User: The target is the cytochrome bc1 complex Rieske iron-sulfur subunit from Dermacoccus.

Target sequence: MSDLQAQFTRRSAMTATIAVAGTGMLAACGGGDDEASTKSVDAAIDASKVSVGSGFVDRGNSIVVTQPTKGTFKAFTSVCPHQGCQVGEVTDKAIVCPCHGSRFDPMTGAVLAGPADKPLAEKKVEVKGSQLHVTG

Starting nanobody, numbered sequentially: QVQLQESGGGLVQPGGSLRLSCIASGRTSNIYVMGWFRQVPGKERTFVSGIRLIDDLTYYVNSVKGRFTISRDRAKNTVYLQMNSLKPEDTAVYYCAAYDVSDKKNYWGQGTQVTVSS

Backbone model:
């Protein structure tokens, strides 16, 4: 069973409205984002933003990218499974959610400390030159 | 699959001690983190302590630091929670949890009751 996103990704309302030049025009069909069926991200992040033993949270794409050891990059959802806050800080020991203090392992996304009791979902990351391409 | 069995719960007076045990069985070779959560009826389950098995790095919720100690016995696939200086607010069902990196799932035991009352 696959969880494929339709052609209308996170930019679908804006893509359709890009063909429409008006600034006051939200999509004619409704005010919501295309949250329904999309679970994918396709983001490029400057690798220099992700220090060894640390990470970078891309809030716009709801991802966190870590470099637990030199040359090893990992990516996860930045949405904490406890109550949906975004994680904020990445240290050599943990990805930290600021709302209630959940901590996740930077290599695996495993819960290290609650209140979260589910891991951060993994995303794929590829190194392409000076950029990291995060998908998934 | 991973199965977890807790033991060591019971009734104890304030200031007393208990040691909880959690034995892991089944396919245990990919367990990465083990730990303890607790739940009071009507409230969500909350984190108590955890141990990362590759390096024994430990974590504690602030309310138990200095009173509870998590440890493990690699040969017996067992994690322990030594609970000292117990308080009435420690009363809960304590659940063992294990995270398996190969299937990316948490596994849970059935829980063991700890009751601290005079």
């Amino acid at each position: 069973m696959s969880d494929l996103q339709a052609q209308f990704t996170r930019r679908s309302a804006m893509t359709a409205t890009i063909a429409v030049a008006g600034t006051g025009m939200l999509a004619a069909c409704g005010g919501g984002d295309d949250e329904a069926s999309t679970k994918s991200v396709d983001a490029a992040i400057d690798a220099s933003k992700v220090s060894v033993g640390s990470g970078f949270v891309d809030r716009g794409n709801s991802i966190v990218v870590t470099q637990p050891t030199k040359g090893t990059f990992k990516a996860f959802t930045s949405v904490c499974p406890h109550q949906g806050c975004q994680v904020g800080e990445v240290t050599d020991k943990a990805i930290v959610c600021p709302c209630h203090g959940s901590r996740f392992d930077p290599m695996t996304g495993a819960v290290l400390a609650g209140p979260a009791d589910k891991p951060l979902a993994e995303k794929k990351v590829e190194v392409k030159g000076s950029q990291l391409h995060v998908t998934g | 699959q991973v199965q977890l069995q807790e033991s060591g719960g019971g009734l104890v007076q304030p200031g007393g001690s208990l040691r909880l045990s959690c034995i892991a069985s089944g396919r245990t070779s990919n367990i990465y983190v083990m730990g303890w959560f607790r739940q009071v009826p009507g409230k969500e389950r909350t984190f108590v302590s955890g141990i990362r098995l590759i390096d024994d790095l430990t974590y504690y919720v602030n309310s138990v630091k200095g009173r509870f100690t998590i440890s493990r016995d690699r040969a017996k696939n067992t994690v322990y929670l030594q609970m000292n200086s117990l308080k009435p607010e420690d009363t809960a069902v304590y659940y063992c949890a294990a995270y398996d990196v190969s299937d990316k799932k948490n596994y849970w035991g059935q829980g063991t009751q700890v009751t601290v009352s005079s």

Advisor: All structures and effects on binding here are computed by a model, not measured.

User: What does Tyr59Val do? This CDR2 tyrosine lies against the target's Leu112 and Ala113.

Advisor: It is predicted to diminish binding. The model cannot place the binder reliably, perhaps because valine covers less of that nonpolar patch.

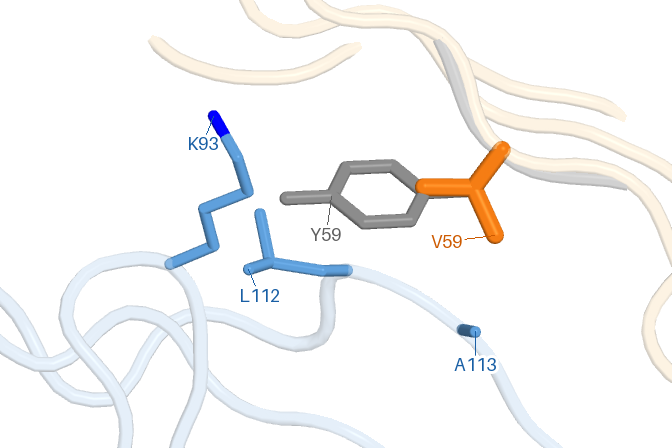
Tyr59Val on the earlier pose near target Leu112 and Ala113, with the old side chain gray, the new orange and target residues blue. Only one of the repeated predictions is pictured each time, with dashes for its possible hydrogen bonds; the text goes by what most predictions agree on, which may be fewer bonds.

User: And Tyr59Arg, at the same contact?

Advisor: This variant comes out behind in the prediction, with an uncertain pose. Arginine has reach, but its charge may be unwelcome near the target's Lys93 and Arg103.

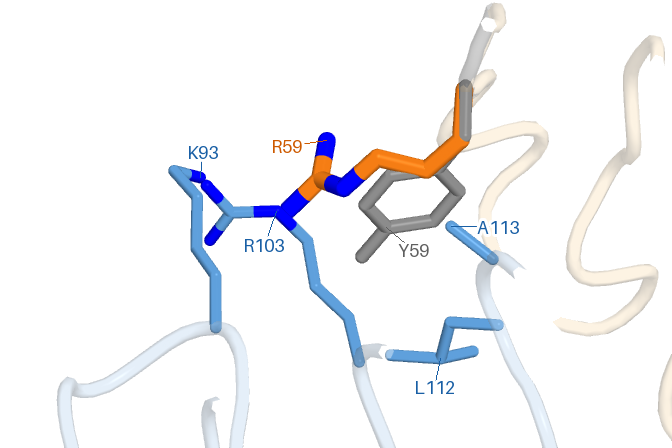
Tyr59Arg on the earlier pose near target Lys93, Arg103 and Leu112.

User: What about Tyr59Leu?

Advisor: It is predicted to bind far worse, again without a dependable pose. Hydrophobicity alone apparently cannot replace the ring.

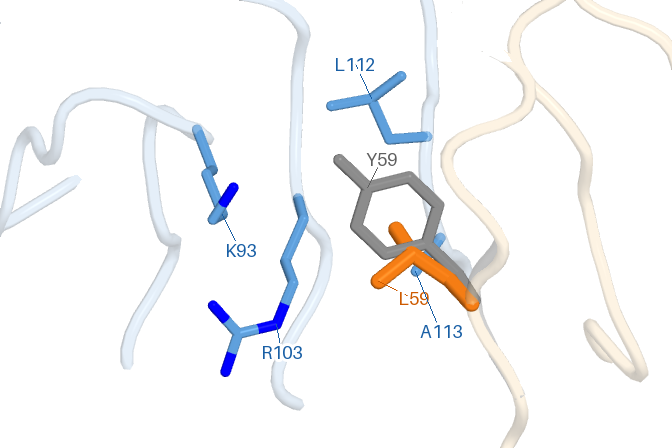
Tyr59Leu on the earlier pose near target Leu112 and Ala113.

User: In CDR1, Tyr32 touches the target's Asp105 and Thr108 and hydrogen-bonds to the aspartate. How does Tyr32Val fare?

Advisor: It is predicted to boost binding greatly and becomes the baseline. Valine only grazes target Thr108 and Ala110, so the contacts do not explain the gain. Less bulk may let the binder settle better.

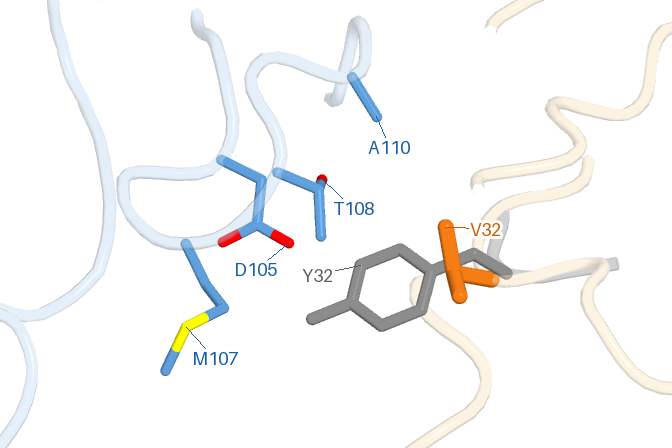
Tyr32Val near target Asp105, Thr108 and Ala110.

User: Consider Arg52Ser, Tyr59Leu and Tyr99Asn together. On the target, Arg52 pairs with Asp105 and touches Leu112, Tyr59 now meets Arg103, Leu112 and Ala113, and CDR3's Tyr99 covers Ala110 and Pro119.

Advisor: The variant is much less likely to bind, by the model, and has no reliable pose. A salt bridge and two rings go at once, so no single loss can be blamed.

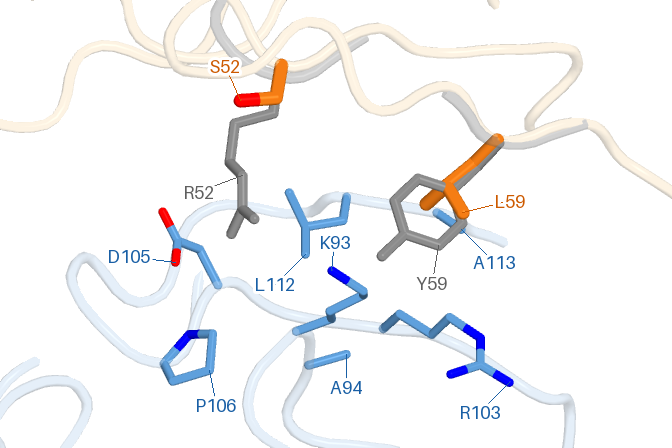
Tyr59Leu and Arg52Ser on the earlier pose near target Arg103, Asp105 and Leu112.

User: What about Val33Leu, Arg52Phe and Leu57Val? Val33 contacts target Ala110, Arg52 bridges to Asp105, and Leu57 brushes Lys93.

Advisor: They come out far behind in the prediction, leaving the pose unresolved. Phenylalanine cannot pair with aspartate, though the other substitutions may also contribute.

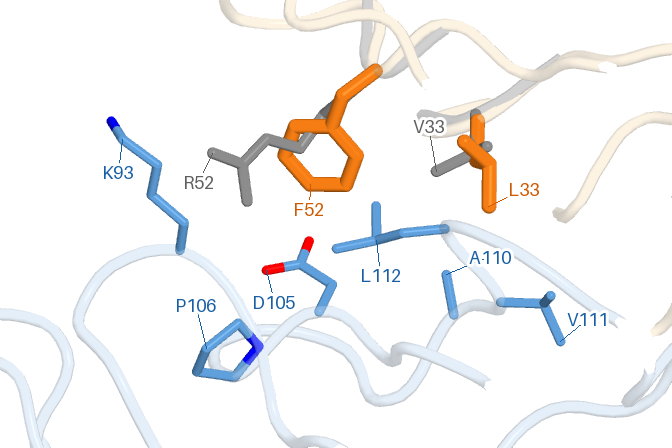
Arg52Phe and Val33Leu on the earlier pose near target Asp105, Ala110 and Leu112.

User: CDR3's Lys104 rests against target Glu122 in a salt bridge. What happens with Lys104His?

Advisor: It is predicted to bind much more weakly. Histidine, usually neutral, makes only a hydrogen bond to Glu122, probably poor compensation in this pose.

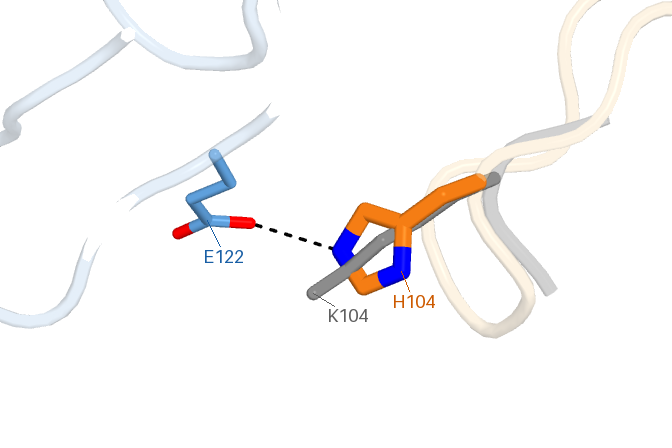
Lys104His beside target Glu122.

User: And Arg52Lys, at the CDR2 contact with target Asp105 and Leu112?

Advisor: Predicted binding is far worse, and the binder's position is uncertain. Charge alone seems insufficient; arginine's reach and forked hydrogen-bonding tip may matter.

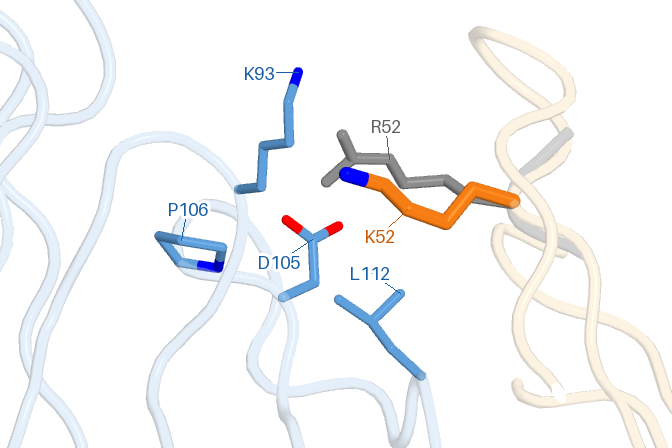
Arg52Lys on the earlier pose near target Asp105 and Leu112.

User: How does Tyr59Lys do against target Arg103, Leu112 and Ala113?

Advisor: It is predicted to diminish binding sharply, with no trustworthy pose. Losing the ring while adding positive charge near Arg103 is a plausible cause.

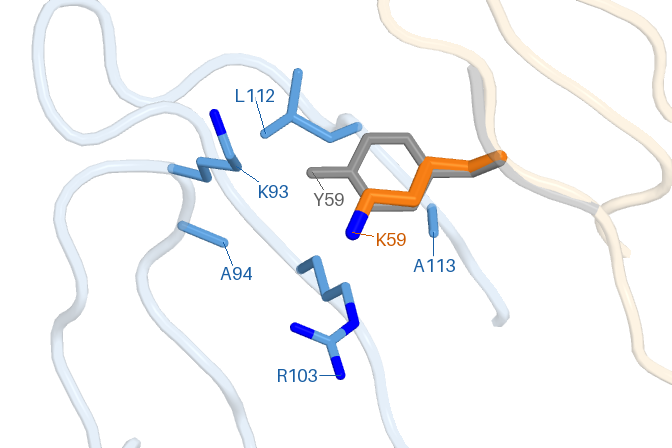
Tyr59Lys on the earlier pose near target Arg103, Leu112 and Ala113.

User: Take Arg52Tyr, Tyr99Leu and Val101Gln. The original residues meet target Asp105 and Leu112, Ala110 and Pro119, and Thr108, respectively.

Advisor: By the model, this variant is far less likely to bind, and it cannot be placed with confidence. The lost salt bridge is again a suspect, but the effects are inseparable.

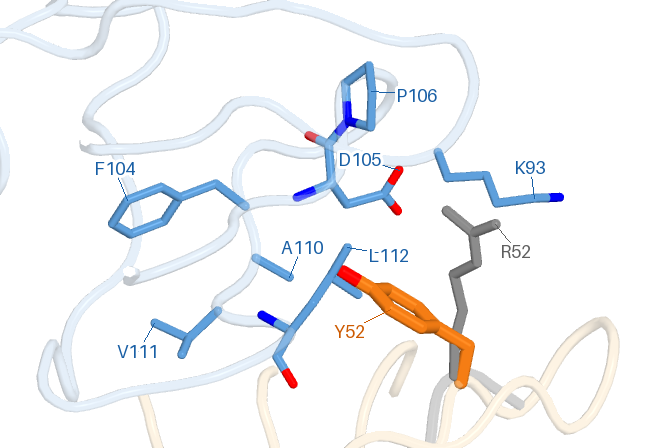
Arg52Tyr on the earlier pose near target Asp105 and Leu112.

User: CDR2's Gly50 makes only faint contact with target Leu112. What does Gly50Ser do?

Advisor: It is predicted to bind more tightly and becomes the baseline. Serine hydrogen-bonds to the Leu112 backbone, probably anchoring that loop with little added bulk.

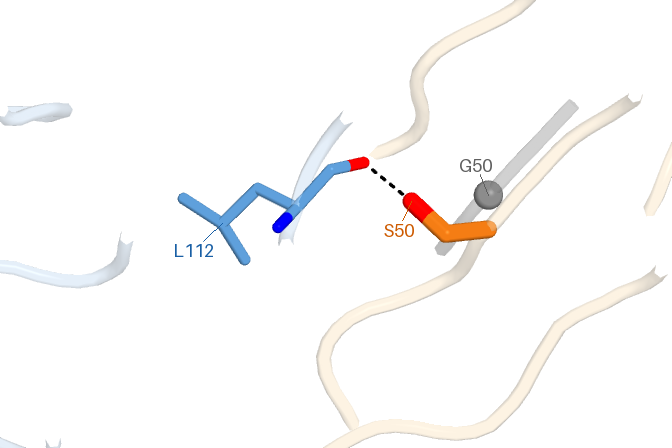
Gly50Ser beside target Leu112.

User: What about Ser50Thr, Leu57Ser and Tyr59Lys? Ser50 has that backbone bond, Leu57 lies against target Lys93, and Tyr59 covers Arg103, Leu112 and Ala113.

Advisor: The prediction puts them far behind. Thr50 keeps the bond and leans on Leu112, but Ser57 has no lasting contact and Lys59 loses Ala113. Tyr59Lys is also unfavorable alone, so threonine need not be at fault.

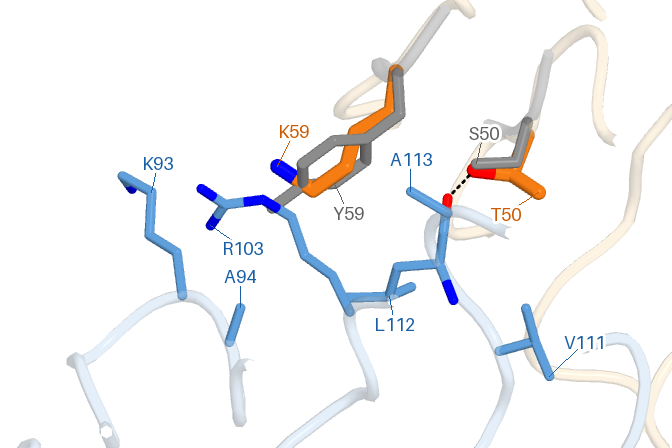
Tyr59Lys and Ser50Thr near target Arg103, Leu112 and Ala113.

User: And Leu57Met, Tyr99Phe and Lys104His? Leu57 touches target Lys93, Tyr99 covers Ala110 and Pro119, and Lys104 pairs with Glu122.

Advisor: This combination is predicted to bind better and becomes the baseline. The pose shifts, with Met57 and Phe99 retaining those contacts. His104 now lies against Pro119 and Glu122 and hydrogen-bonds to the Leu120 backbone. Since Lys104His alone comes out far behind, its value seems to depend on its surroundings.

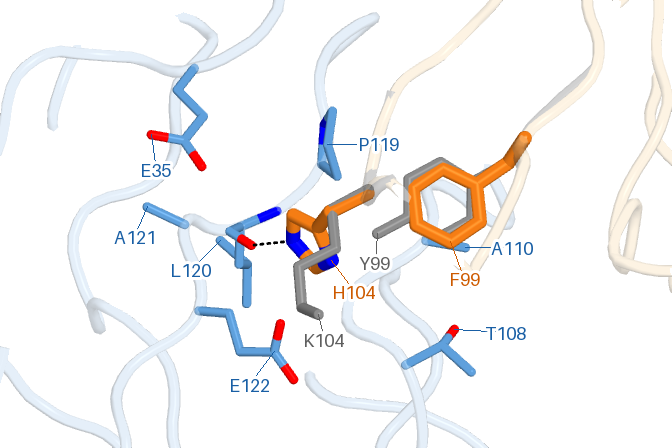
Lys104His and Tyr99Phe near target Ala110, Pro119, Leu120 and Glu122, with the old binder laid onto the new pose.

User: Arg52 still forms its salt bridge with target Asp105. How does Arg52Pro fare?

Advisor: It is predicted to bind far more weakly. Proline merely skims Leu112, loses the bridge and may strain CDR2.

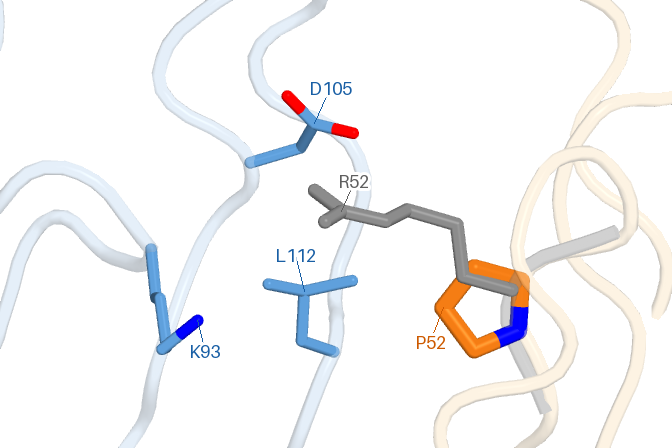
Arg52Pro near target Asp105 and Leu112.

User: What about Tyr59Thr, at the contact with target Arg103, Leu112 and Ala113?

Advisor: It comes out about level in the prediction, so the baseline stays. Threonine only brushes Leu112 and Ala113, but the binder's Met57 now reaches Leu112. That compensation, perhaps helped by Ser50's anchor, may make the ring dispensable here.

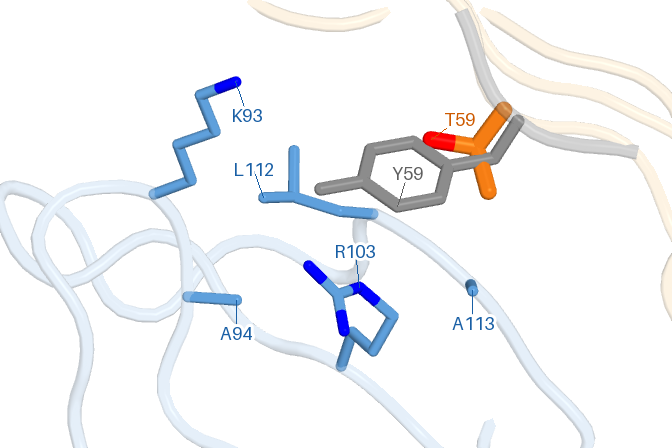
Tyr59Thr near target Arg103, Leu112 and Ala113.

User: Phe99 sits against target Ala110 and Pro119. What does Phe99Tyr do?

Advisor: It is predicted to diminish binding. Tyrosine keeps both contacts and adds a hydrogen bond to the Thr108 backbone, but the pose shifts. The binder's His104 trades its Pro119 contact and Leu120 bond for a bond to Glu122. Phenylalanine therefore seems to help by letting His104 sit well.

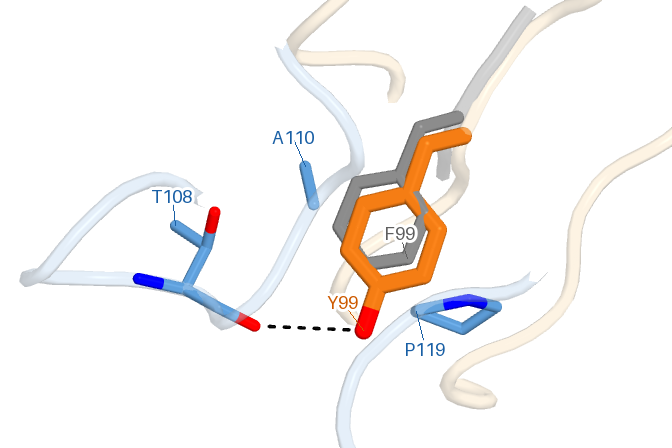
Phe99Tyr near target Thr108, Ala110 and Pro119.

User: And His104Arg? The histidine touches target Pro119 and Glu122 and bonds to the Leu120 backbone.

Advisor: Predicted binding is essentially unchanged, and histidine stays. Arginine forms salt bridges with Glu35 and Glu122 and hydrogen bonds to the Thr108 and Leu120 backbones, while the binder's Arg52 regains Leu112. Losing Pro119 and immobilizing a flexible side chain may offset these gains.

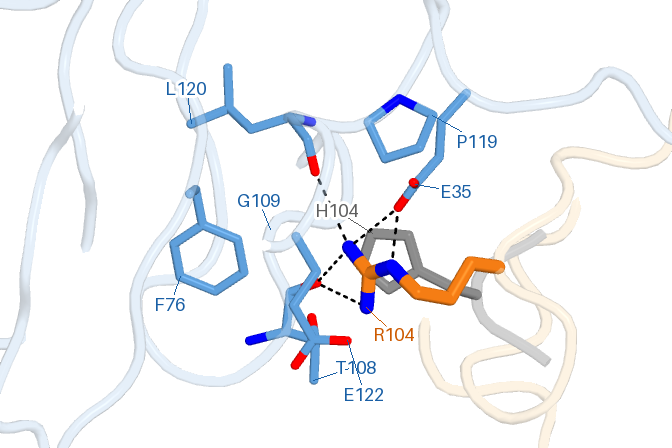
His104Arg near target Glu35, Thr108, Leu120 and Glu122.

User: How about His104Tyr, at the same site?

Advisor: It is predicted to bind far worse. Tyrosine keeps the Leu120 bond and spreads along target Pro119 through Glu122, but the pose shifts. The larger ring may push the binder out of position.

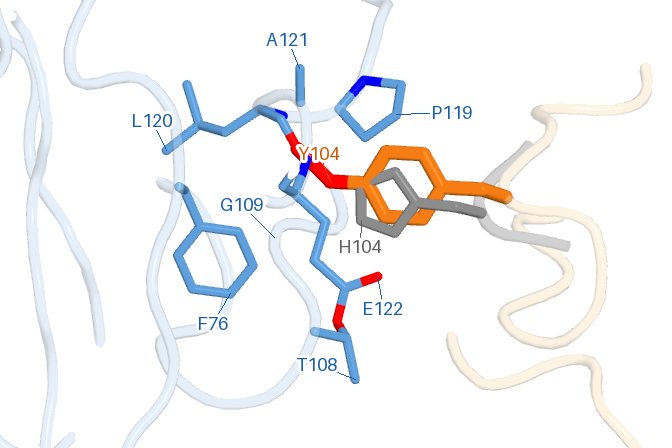
His104Tyr near target Pro119, Leu120, Ala121 and Glu122.

User: Which design is best overall, and what does this target want?

Advisor: The best carries Tyr32Val, Gly50Ser, Leu57Met, Tyr99Phe and Lys104His. It has a confidently modelled interface and is predicted to bind far better than the start.

Final sequence: QVQLQESGGGLVQPGGSLRLSCIASGRTSNIVVMGWFRQVPGKERTFVSSIRLIDDMTYYVNSVKGRFTISRDRAKNTVYLQMNSLKPEDTAVYYCAAFDVSDHKNYWGQGTQVTVSS

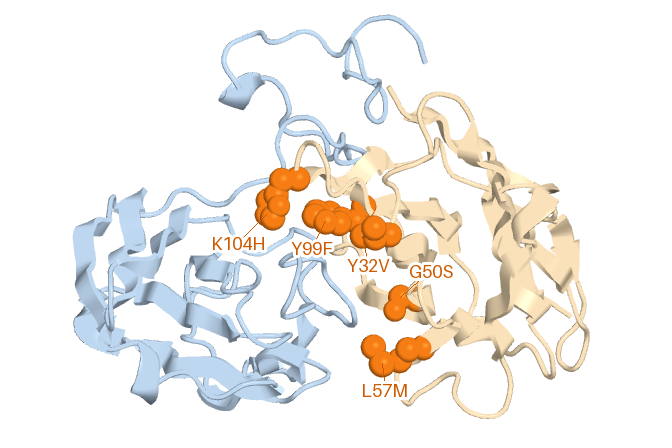
The final complex, with the target pale blue, the binder pale orange and side chains differing from the start as orange spheres.

The predictions favor a binder that grips the target's loop around Leu112 and Pro119. In CDR2, they favor arginine at 52 for target Asp105 and a small hydrogen-bonding serine at 50 for the Leu112 backbone. Tyrosine is the safest choice at 59, though threonine is tolerated in the later baseline containing Met57. CDR1 position 32 does better with valine than tyrosine.

In CDR3, they favor phenylalanine at 99 against target Ala110 and Pro119, paired with histidine or arginine at 104 to reach the Leu120 backbone and Glu122. The binder's Phe47 covers target Leu112 through Gly114, while its Phe37, Arg45, Asn106 and Trp108 surround target Asp117, although no variant tests these five residues.

The predictions argue against replacing Arg52, even with lysine, against valine, leucine or a positive charge at 59, and against tyrosine at 104 or at 99 alongside His104. Extra contacts appear to help only when the rest of the interface stays well seated.